Interviewer: The target is a pyridoxamine 5'-phosphate oxidase family protein from Acidimicrobiia bacterium.

Target sequence: MTWDDFVQGARQVSWLVFVGTSQPNGRPHVAPVAPGFTDHTIWFATRTGSRKFRNLSENPMVAFHWPVGGTEGPGELFARGRAKLHTALEDRQRLWSAGVLPYDLAGFFGSPETPDLAFVETAVEHASILGPDFQRRTYRP

Starting minibinder: MRERVLRAFMKSPGYKELARQMSLVLGLDYEETRRALKAFAEGEASEEAKRILEEYAEALAREMFSS

In silico complex, binder last:
């Protein structure tokens, strides 16, 4: 399975994905995000005060599971990887202009100068689709 | 402004997810919820309906960006 095949499946399933992160004490955290996709990469935006941001600043390991259950779909989608956090103004301005996310950032954050805006860049290490035929297709970079 | 967040969802495919979340939490029919959001976008929603929709959009945005 190619990266483009995975992205097509992910976009067909849902606008949202559930992101899993780890607290320093080992406590798991799960929250929804609306992901963007570039080459082998999953993007999302968050505020620097969020639990998921704080978790990723201590442990960059991250996982994503798409919602399950719809009238039609490619199956059950999962991805995992390692996050890089972008908080510097120059990085926020660049990523804002790049249009990597599937929504109008201005409606949610106002501007790239908003001081608690962060972009999360996940380098995907593994992704899979468990299809309706119960066969697992896998992507690895 | 509260209306800003709801309008941001309405400008993206996210309005469908907003409708789904609202229908699940409020126990409402999904298609009725979608029609209410469409009425808001067309300026036809009552002030009470508008307030409820805006509250819901802000709650979902908090989960997405602040949780």

Designer: All structures and shifts in binding here are computed predictions, not measurements.

Interviewer: The binder's Glu63, in helix 4, rests against target Pro32. I claim p.Glu63Asp binds better than the starting design, our baseline. Agree or disagree?

Designer: Disagree; it's predicted to be about equal, so the baseline stays. Asp63 still reaches Pro32, which suggests the extra length is unnecessary.

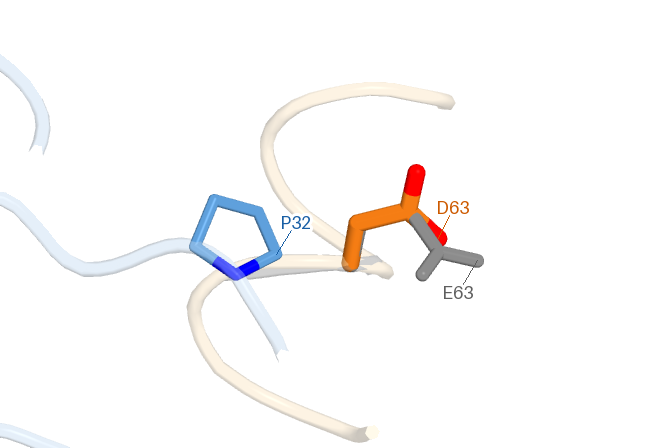
The p.Glu63Asp change beside target Pro32, with the old side chain gray, the new one orange and target residues blue. The close-ups each come from a single predicted structure, whose polar contacts are dashed; the text follows the consensus of the predictions, so the two can differ.

Interviewer: How does p.Glu63Phe/p.Ser66Asn compare? Besides the Pro32 contact, this involves binder Ser66, which only grazes target Arg47, Ser50, Arg51 and Lys52.

Designer: Its predicted affinity closely matches the baseline, which we keep. Phe63 sits against Pro32 and Asn66 remains peripheral, while binder Met64 loses its own Pro32 contact. Position 63 seems to accept very different side chains.

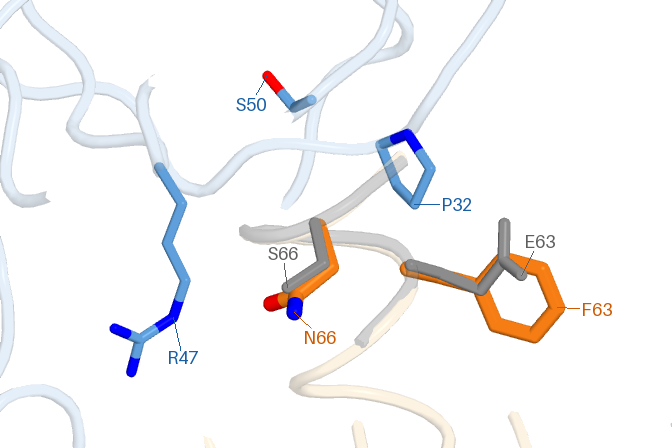
The p.Glu63Phe/p.Ser66Asn changes with target Pro32, Arg47 and Ser50.

Interviewer: In binder helix 1, Ala8 lies against target Gly107 and Phe108. Does p.Ala8Glu help or hurt?

Designer: It hurts predicted binding and is dropped. Glu8 keeps both contacts but also presses on target Asp104, and binder Ser12 loses target Tyr103. Repulsion between the acids and added bulk probably outweigh a new hydrogen bond from binder Glu63's backbone to target Lys52.

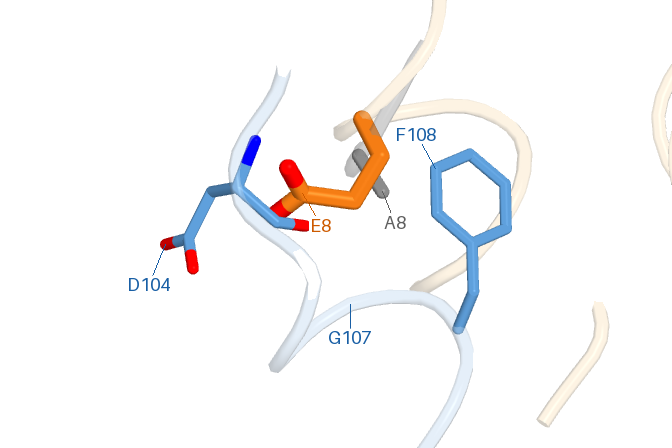
The p.Ala8Glu change with target Asp104, Gly107 and Phe108.

Interviewer: The binder's last residue, Ser67, hydrogen-bonds through its backbone to target Lys52. Is p.Ser67Ala better, worse or the same?

Designer: About the same in the prediction, so we keep serine. Alanine makes the same bond, which needs no side-chain hydroxyl.

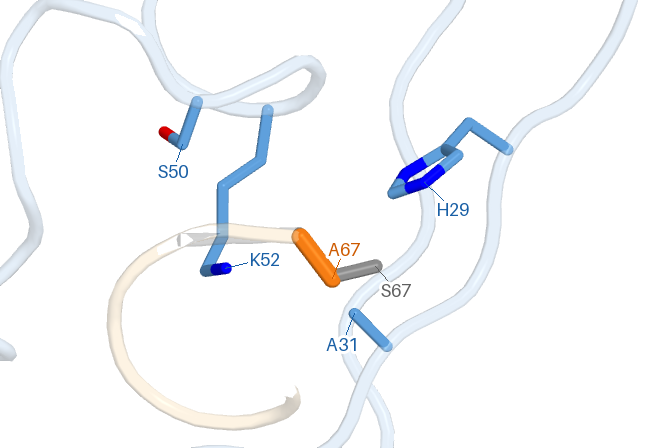
The p.Ser67Ala change with target His29, Ala31, Ser50 and Lys52.

Interviewer: Binder Phe9 touches target Trp15 and Phe108. Binder Phe65, in helix 4, nestles against target Ala45, Tyr103, Phe108 and Phe109, and its backbone hydrogen-bonds to Thr46 and Arg47. Suppose I claim p.Phe9Glu/p.Phe65Lys binds better.

Designer: I disagree; it's predicted to bind far worse and is discarded. No reliable binding arrangement emerges. Putting charges against a largely aromatic surface is likely costly, though the two changes can't be judged separately.

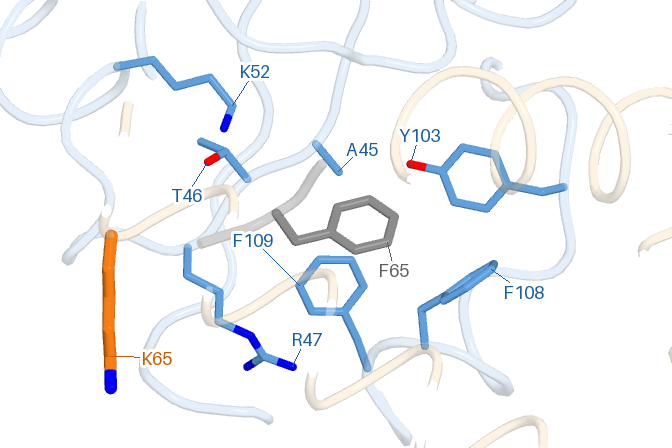
The p.Phe65Lys change laid onto the baseline pose, with target Ala45, Thr46, Arg47, Lys52, Tyr103, Phe108 and Phe109.

Interviewer: Binder Arg4, in helix 1, leans on target Gly107 and hydrogen-bonds to its backbone. How does p.Arg4Ala compare?

Designer: Its modelled affinity is close to the baseline's, so nothing is carried forward. Ala4 loses the bond and only brushes Gly107, suggesting that arginine contributes little there.

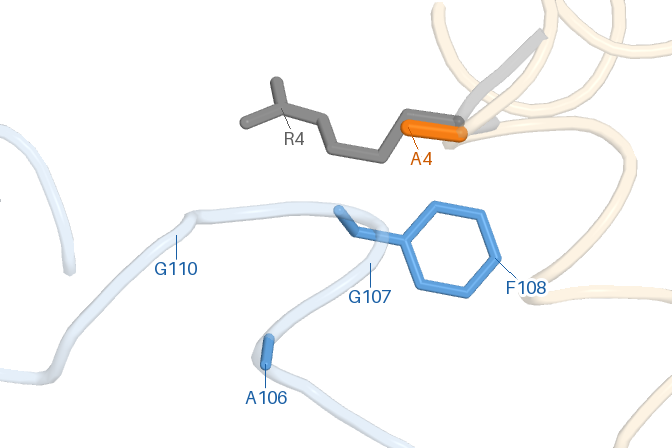
The p.Arg4Ala change with target Ala106, Gly107, Phe108 and Gly110.

Interviewer: Gly14, in the loop after binder helix 1, just skims target Trp15. Does p.Gly14Met help or hurt?

Designer: Neither, by prediction, and glycine stays. Met14 reaches target Ala34, Tyr103 and Phe108, and helix 4 picks up contacts with target Leu16 and Lys52. But binder Arg4, Val5 and Phe9 lose packing against Gly107, Phe108 and Trp15, respectively. The gains and losses may cancel.

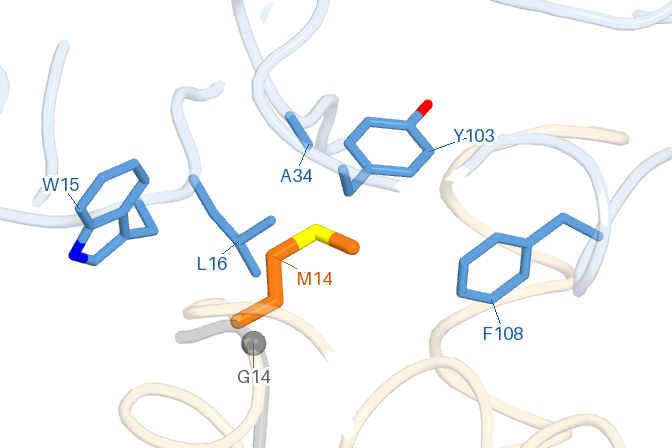
The p.Gly14Met change with target Trp15, Leu16, Ala34, Tyr103 and Phe108.

Interviewer: Is p.Glu63Gln/p.Phe65Asp better, worse or the same? It replaces the binder residues resting on target Pro32 and in the aromatic pocket around Phe109.

Designer: Far worse in the prediction, with no dependable pose, so it's set aside. Since position 63 tolerates other changes, I suspect the cost of burying aspartate's charge, but this pair doesn't isolate that.

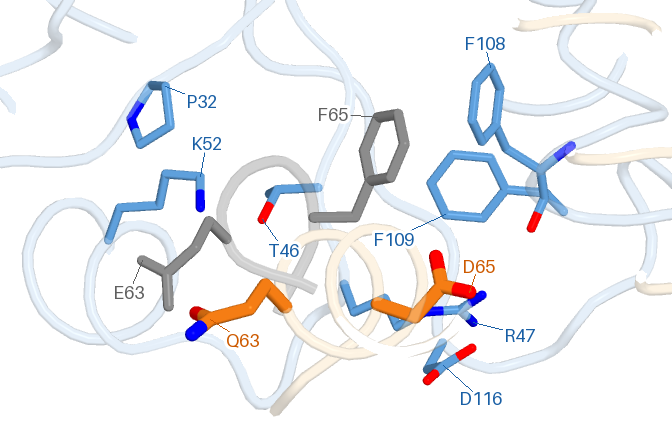
The p.Glu63Gln/p.Phe65Asp changes laid onto the baseline pose, with target Pro32, Thr46, Arg47, Lys52, Phe108, Phe109 and Asp116.

Interviewer: Binder Lys11, in helix 1, has only glancing contact with target Asp104, as does binder Leu60, in helix 4, with target Leu16. My claim is that p.Lys11Tyr/p.Leu60Ser binds better.

Designer: Disagree; computed binding is far worse, and the baseline stands. The variant has no convincing placement on the target. Such light contacts don't explain that, though leucine might support the binder's own fold.

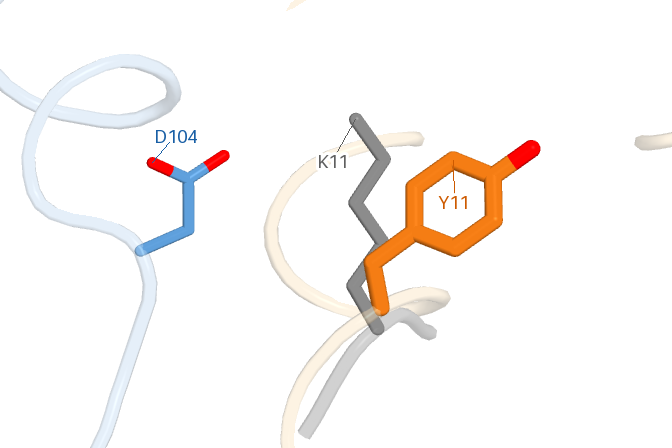
The p.Lys11Tyr change with target Asp104.

Interviewer: Back to binder Ala8, against target Gly107 and Phe108. How does p.Ala8Arg compare?

Designer: It falls far short in predicted affinity, so alanine stays. Arg8 lies against target Tyr103 instead. Binder Arg4 loses Gly107 and Phe9 loses Phe108, while Leu60 and Met64 find target Trp15 and Ala34, respectively. With both charges faring poorly, position 8 probably needs a small side chain to seat the helix.

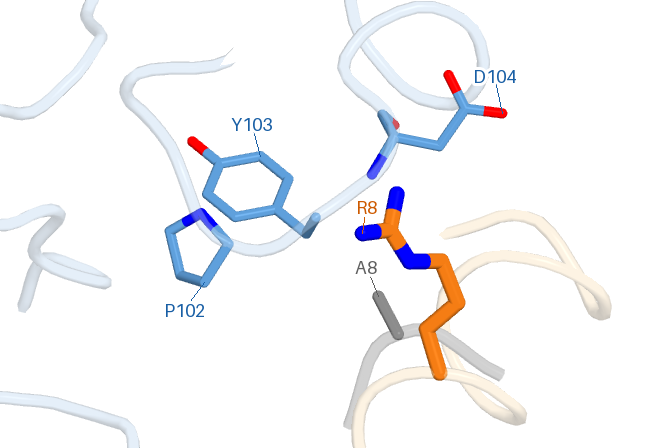
The p.Ala8Arg change, with the old binder laid onto the new pose, beside target Pro102, Tyr103 and Asp104.

Interviewer: Binder Phe65 contacts target Ala45, Tyr103, Phe108 and Phe109. Does p.Phe65Val help or hurt?

Designer: It's expected to hurt, and isn't kept. Valine retains the backbone bonds and touches both target phenylalanines, but misses Ala45 and Tyr103. Elsewhere, contacts shift both ways. The pocket may be underfilled, or valine's branched shape may suit this helix end poorly.

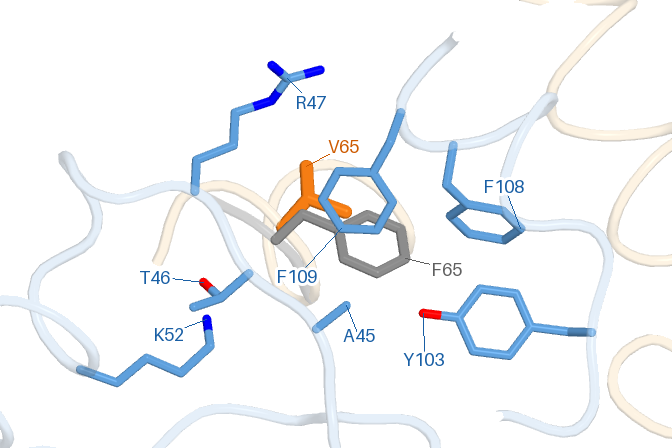
The p.Phe65Val change with target Ala45, Thr46, Arg47, Lys52, Tyr103, Phe108 and Phe109.

Interviewer: Take binder Lys11 and Leu60 again, grazing target Asp104 and Leu16. Is p.Lys11Arg/p.Leu60Ala better, worse or the same?

Designer: Worse, as modelled, so we drop it. Arg11 forms a salt bridge with Asp104, but Ala60 makes no stable target contact and binder Ser12 loses target Tyr103. Both variants that shrink Leu60 do poorly, hinting that it matters, although both also alter Lys11.

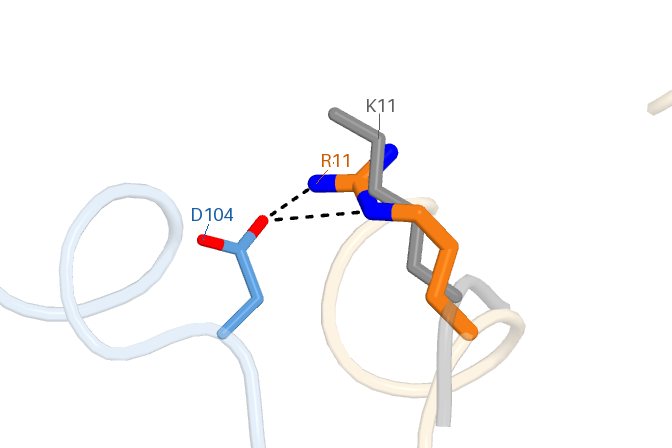
The p.Lys11Arg change with target Asp104.

Interviewer: Binder Phe65 still occupies the target's aromatic pocket, its backbone bonded to Thr46 and Arg47. I claim p.Phe65Asn binds better. Agree or disagree?

Designer: Agree, it's predicted to bind better and becomes the baseline. Asn65 keeps the backbone bonds but packs only against Phe109. Binder Ser12 moves from target Tyr103 to Trp15, while in helix 2, Glu17 hydrogen-bonds to Trp15's backbone and Gln21 meets target Leu16. Binder Arg4 loses its Gly107 bond, and Val5 loses Phe108. The pocket contacts don't explain the gain; it may come from helix 2 settling closer.

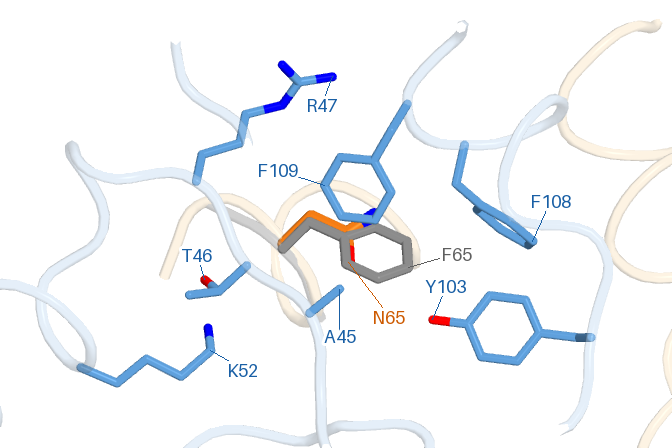
The p.Phe65Asn change with target Ala45, Thr46, Arg47, Lys52, Tyr103, Phe108 and Phe109.

Interviewer: Binder Gln21 now rests on target Leu16. How does p.Gln21Val compare with this baseline?

Designer: Its predicted affinity falls far short, so glutamine stays. No trustworthy pose is found. Valine is shorter, can't hydrogen-bond through its side chain and is less suited to helices, any of which could unsettle helix 2.

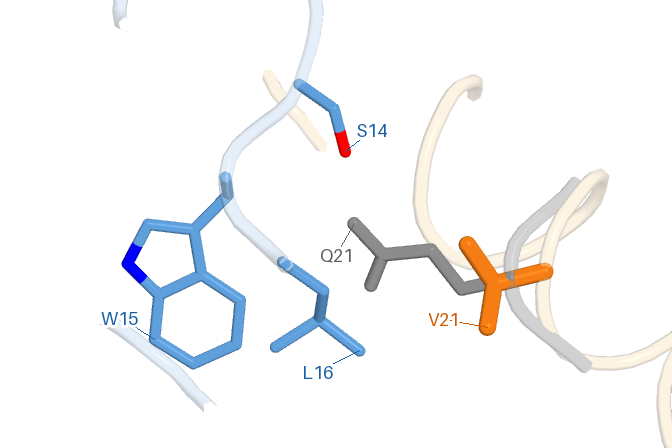
The p.Gln21Val change laid onto the baseline pose, with target Ser14, Trp15 and Leu16.

Interviewer: In binder helix 1, Arg2 has no lasting target contact, and Pro13 touches target Trp15. Does p.Arg2Lys/p.Pro13Ile help or hurt?

Designer: It helps predicted binding, and both changes join Asn65 in the baseline. Lys2 stays off the target, and Ile13 lies against Trp15. Binder Lys11 now packs against target Asp104, and Ser12 leaves Trp15 to hydrogen-bond with Asp104's backbone. Binder Glu17 gains packing on Trp15, while Met64 loses Pro32. Replacing rigid proline with a hydrophobic residue may improve the fit, but neither change is tested alone.

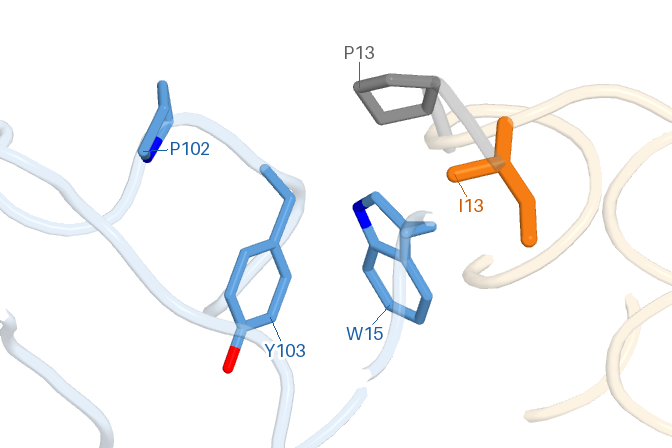
The p.Pro13Ile change with target Trp15, Pro102 and Tyr103.

Interviewer: Binder Arg4 now touches target Gly107 and hydrogen-bonds to the backbone of target Ala106. Is p.Arg4Leu better, worse or the same?

Designer: About the same by prediction, so arginine remains. Leu4 loses the bond and hardly reaches Gly107. As with alanine, this position seems to matter little.

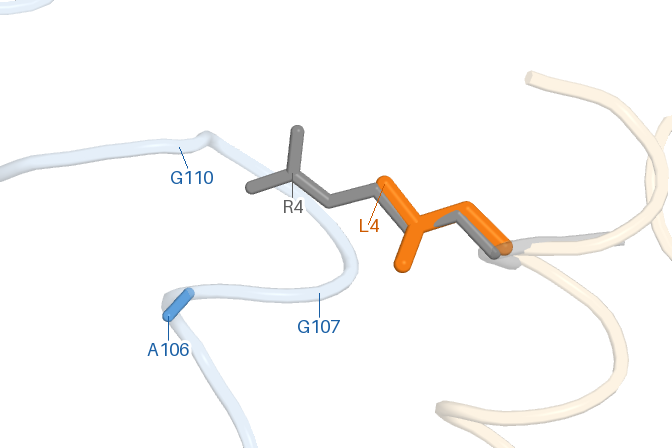
The p.Arg4Leu change with target Ala106, Gly107 and Gly110.

Interviewer: Binder Asn65 touches target Phe109, with backbone bonds to Thr46 and Arg47. My claim is that p.Asn65Phe binds better than the baseline.

Designer: Agree, it's predicted to bind better and is carried forward. The ring regains target Ala45, Tyr103 and Phe108 and keeps the backbone bonds, though binder Val25 loses target Phe18. Fuller packing probably helps here. Since asparagine wins in the starting sequence, the preference seems to depend on the rest of the binder.

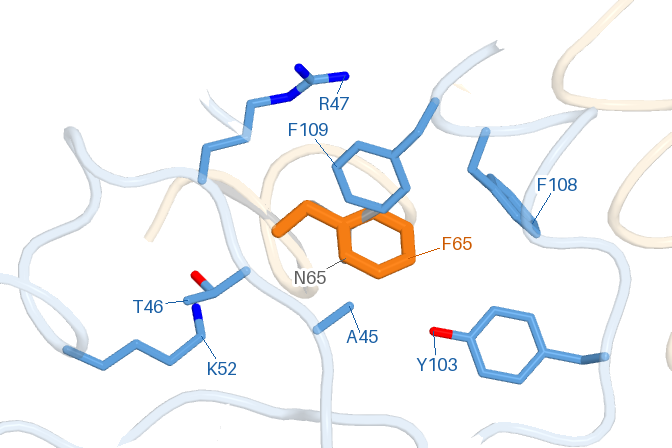
The p.Asn65Phe change with target Ala45, Thr46, Arg47, Lys52, Tyr103, Phe108 and Phe109.

Interviewer: Which design comes out best overall?

Designer: That last variant, which differs from the start only by p.Arg2Lys/p.Pro13Ile. It's predicted to bind far better than the start, with a confidently modelled interface.

Final sequence: MKERVLRAFMKSIGYKELARQMSLVLGLDYEETRRALKAFAEGEASEEAKRILEEYAEALAREMFSS

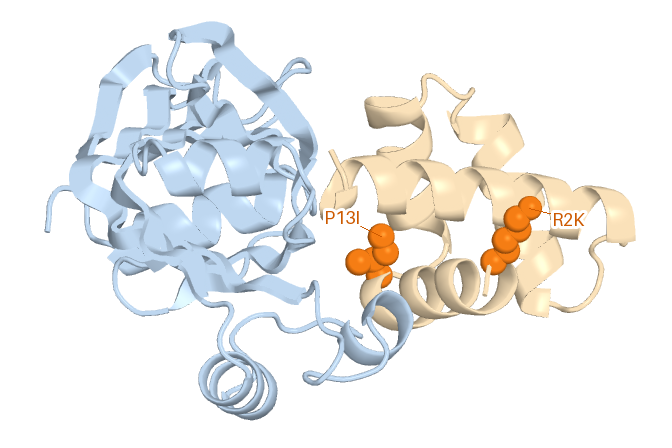
The final complex, with the target pale blue, the binder pale orange and the side chains changed by p.Arg2Lys/p.Pro13Ile as orange spheres.

Interviewer: So what does this target want from a binder?

Designer: The predictions favor hydrophobic cover for its aromatic residues, flanked by hydrogen bonds. In helix 1, that means a small Ala8 against target Gly107 and Phe108, with Val5 and Phe9 on Phe108, and Phe9 and Ile13 on Trp15. Binder Lys11 forms a salt bridge with target Asp104, and Ser12 bonds to that residue's backbone.

In helix 2, binder Glu17, Arg20 and Gln21 offer hydrogen bonds to target Trp15, Val13 and Ser14, respectively, while Leu24 covers target Phe18 and Pro67. In helix 4, binder Met64 lies on target Trp15 and Leu16. Position 65 bonds through its backbone to target Thr46 and Arg47, and favors phenylalanine once Lys2 and Ile13 are present.

Binder positions 4, 63 and 67 look tolerant. The predictions argue against long, charged side chains at 8 and valine at 21 or 65. Less certainly, because those changes come in pairs, they also disfavor charges at 9 or 65 and shrinking Leu60.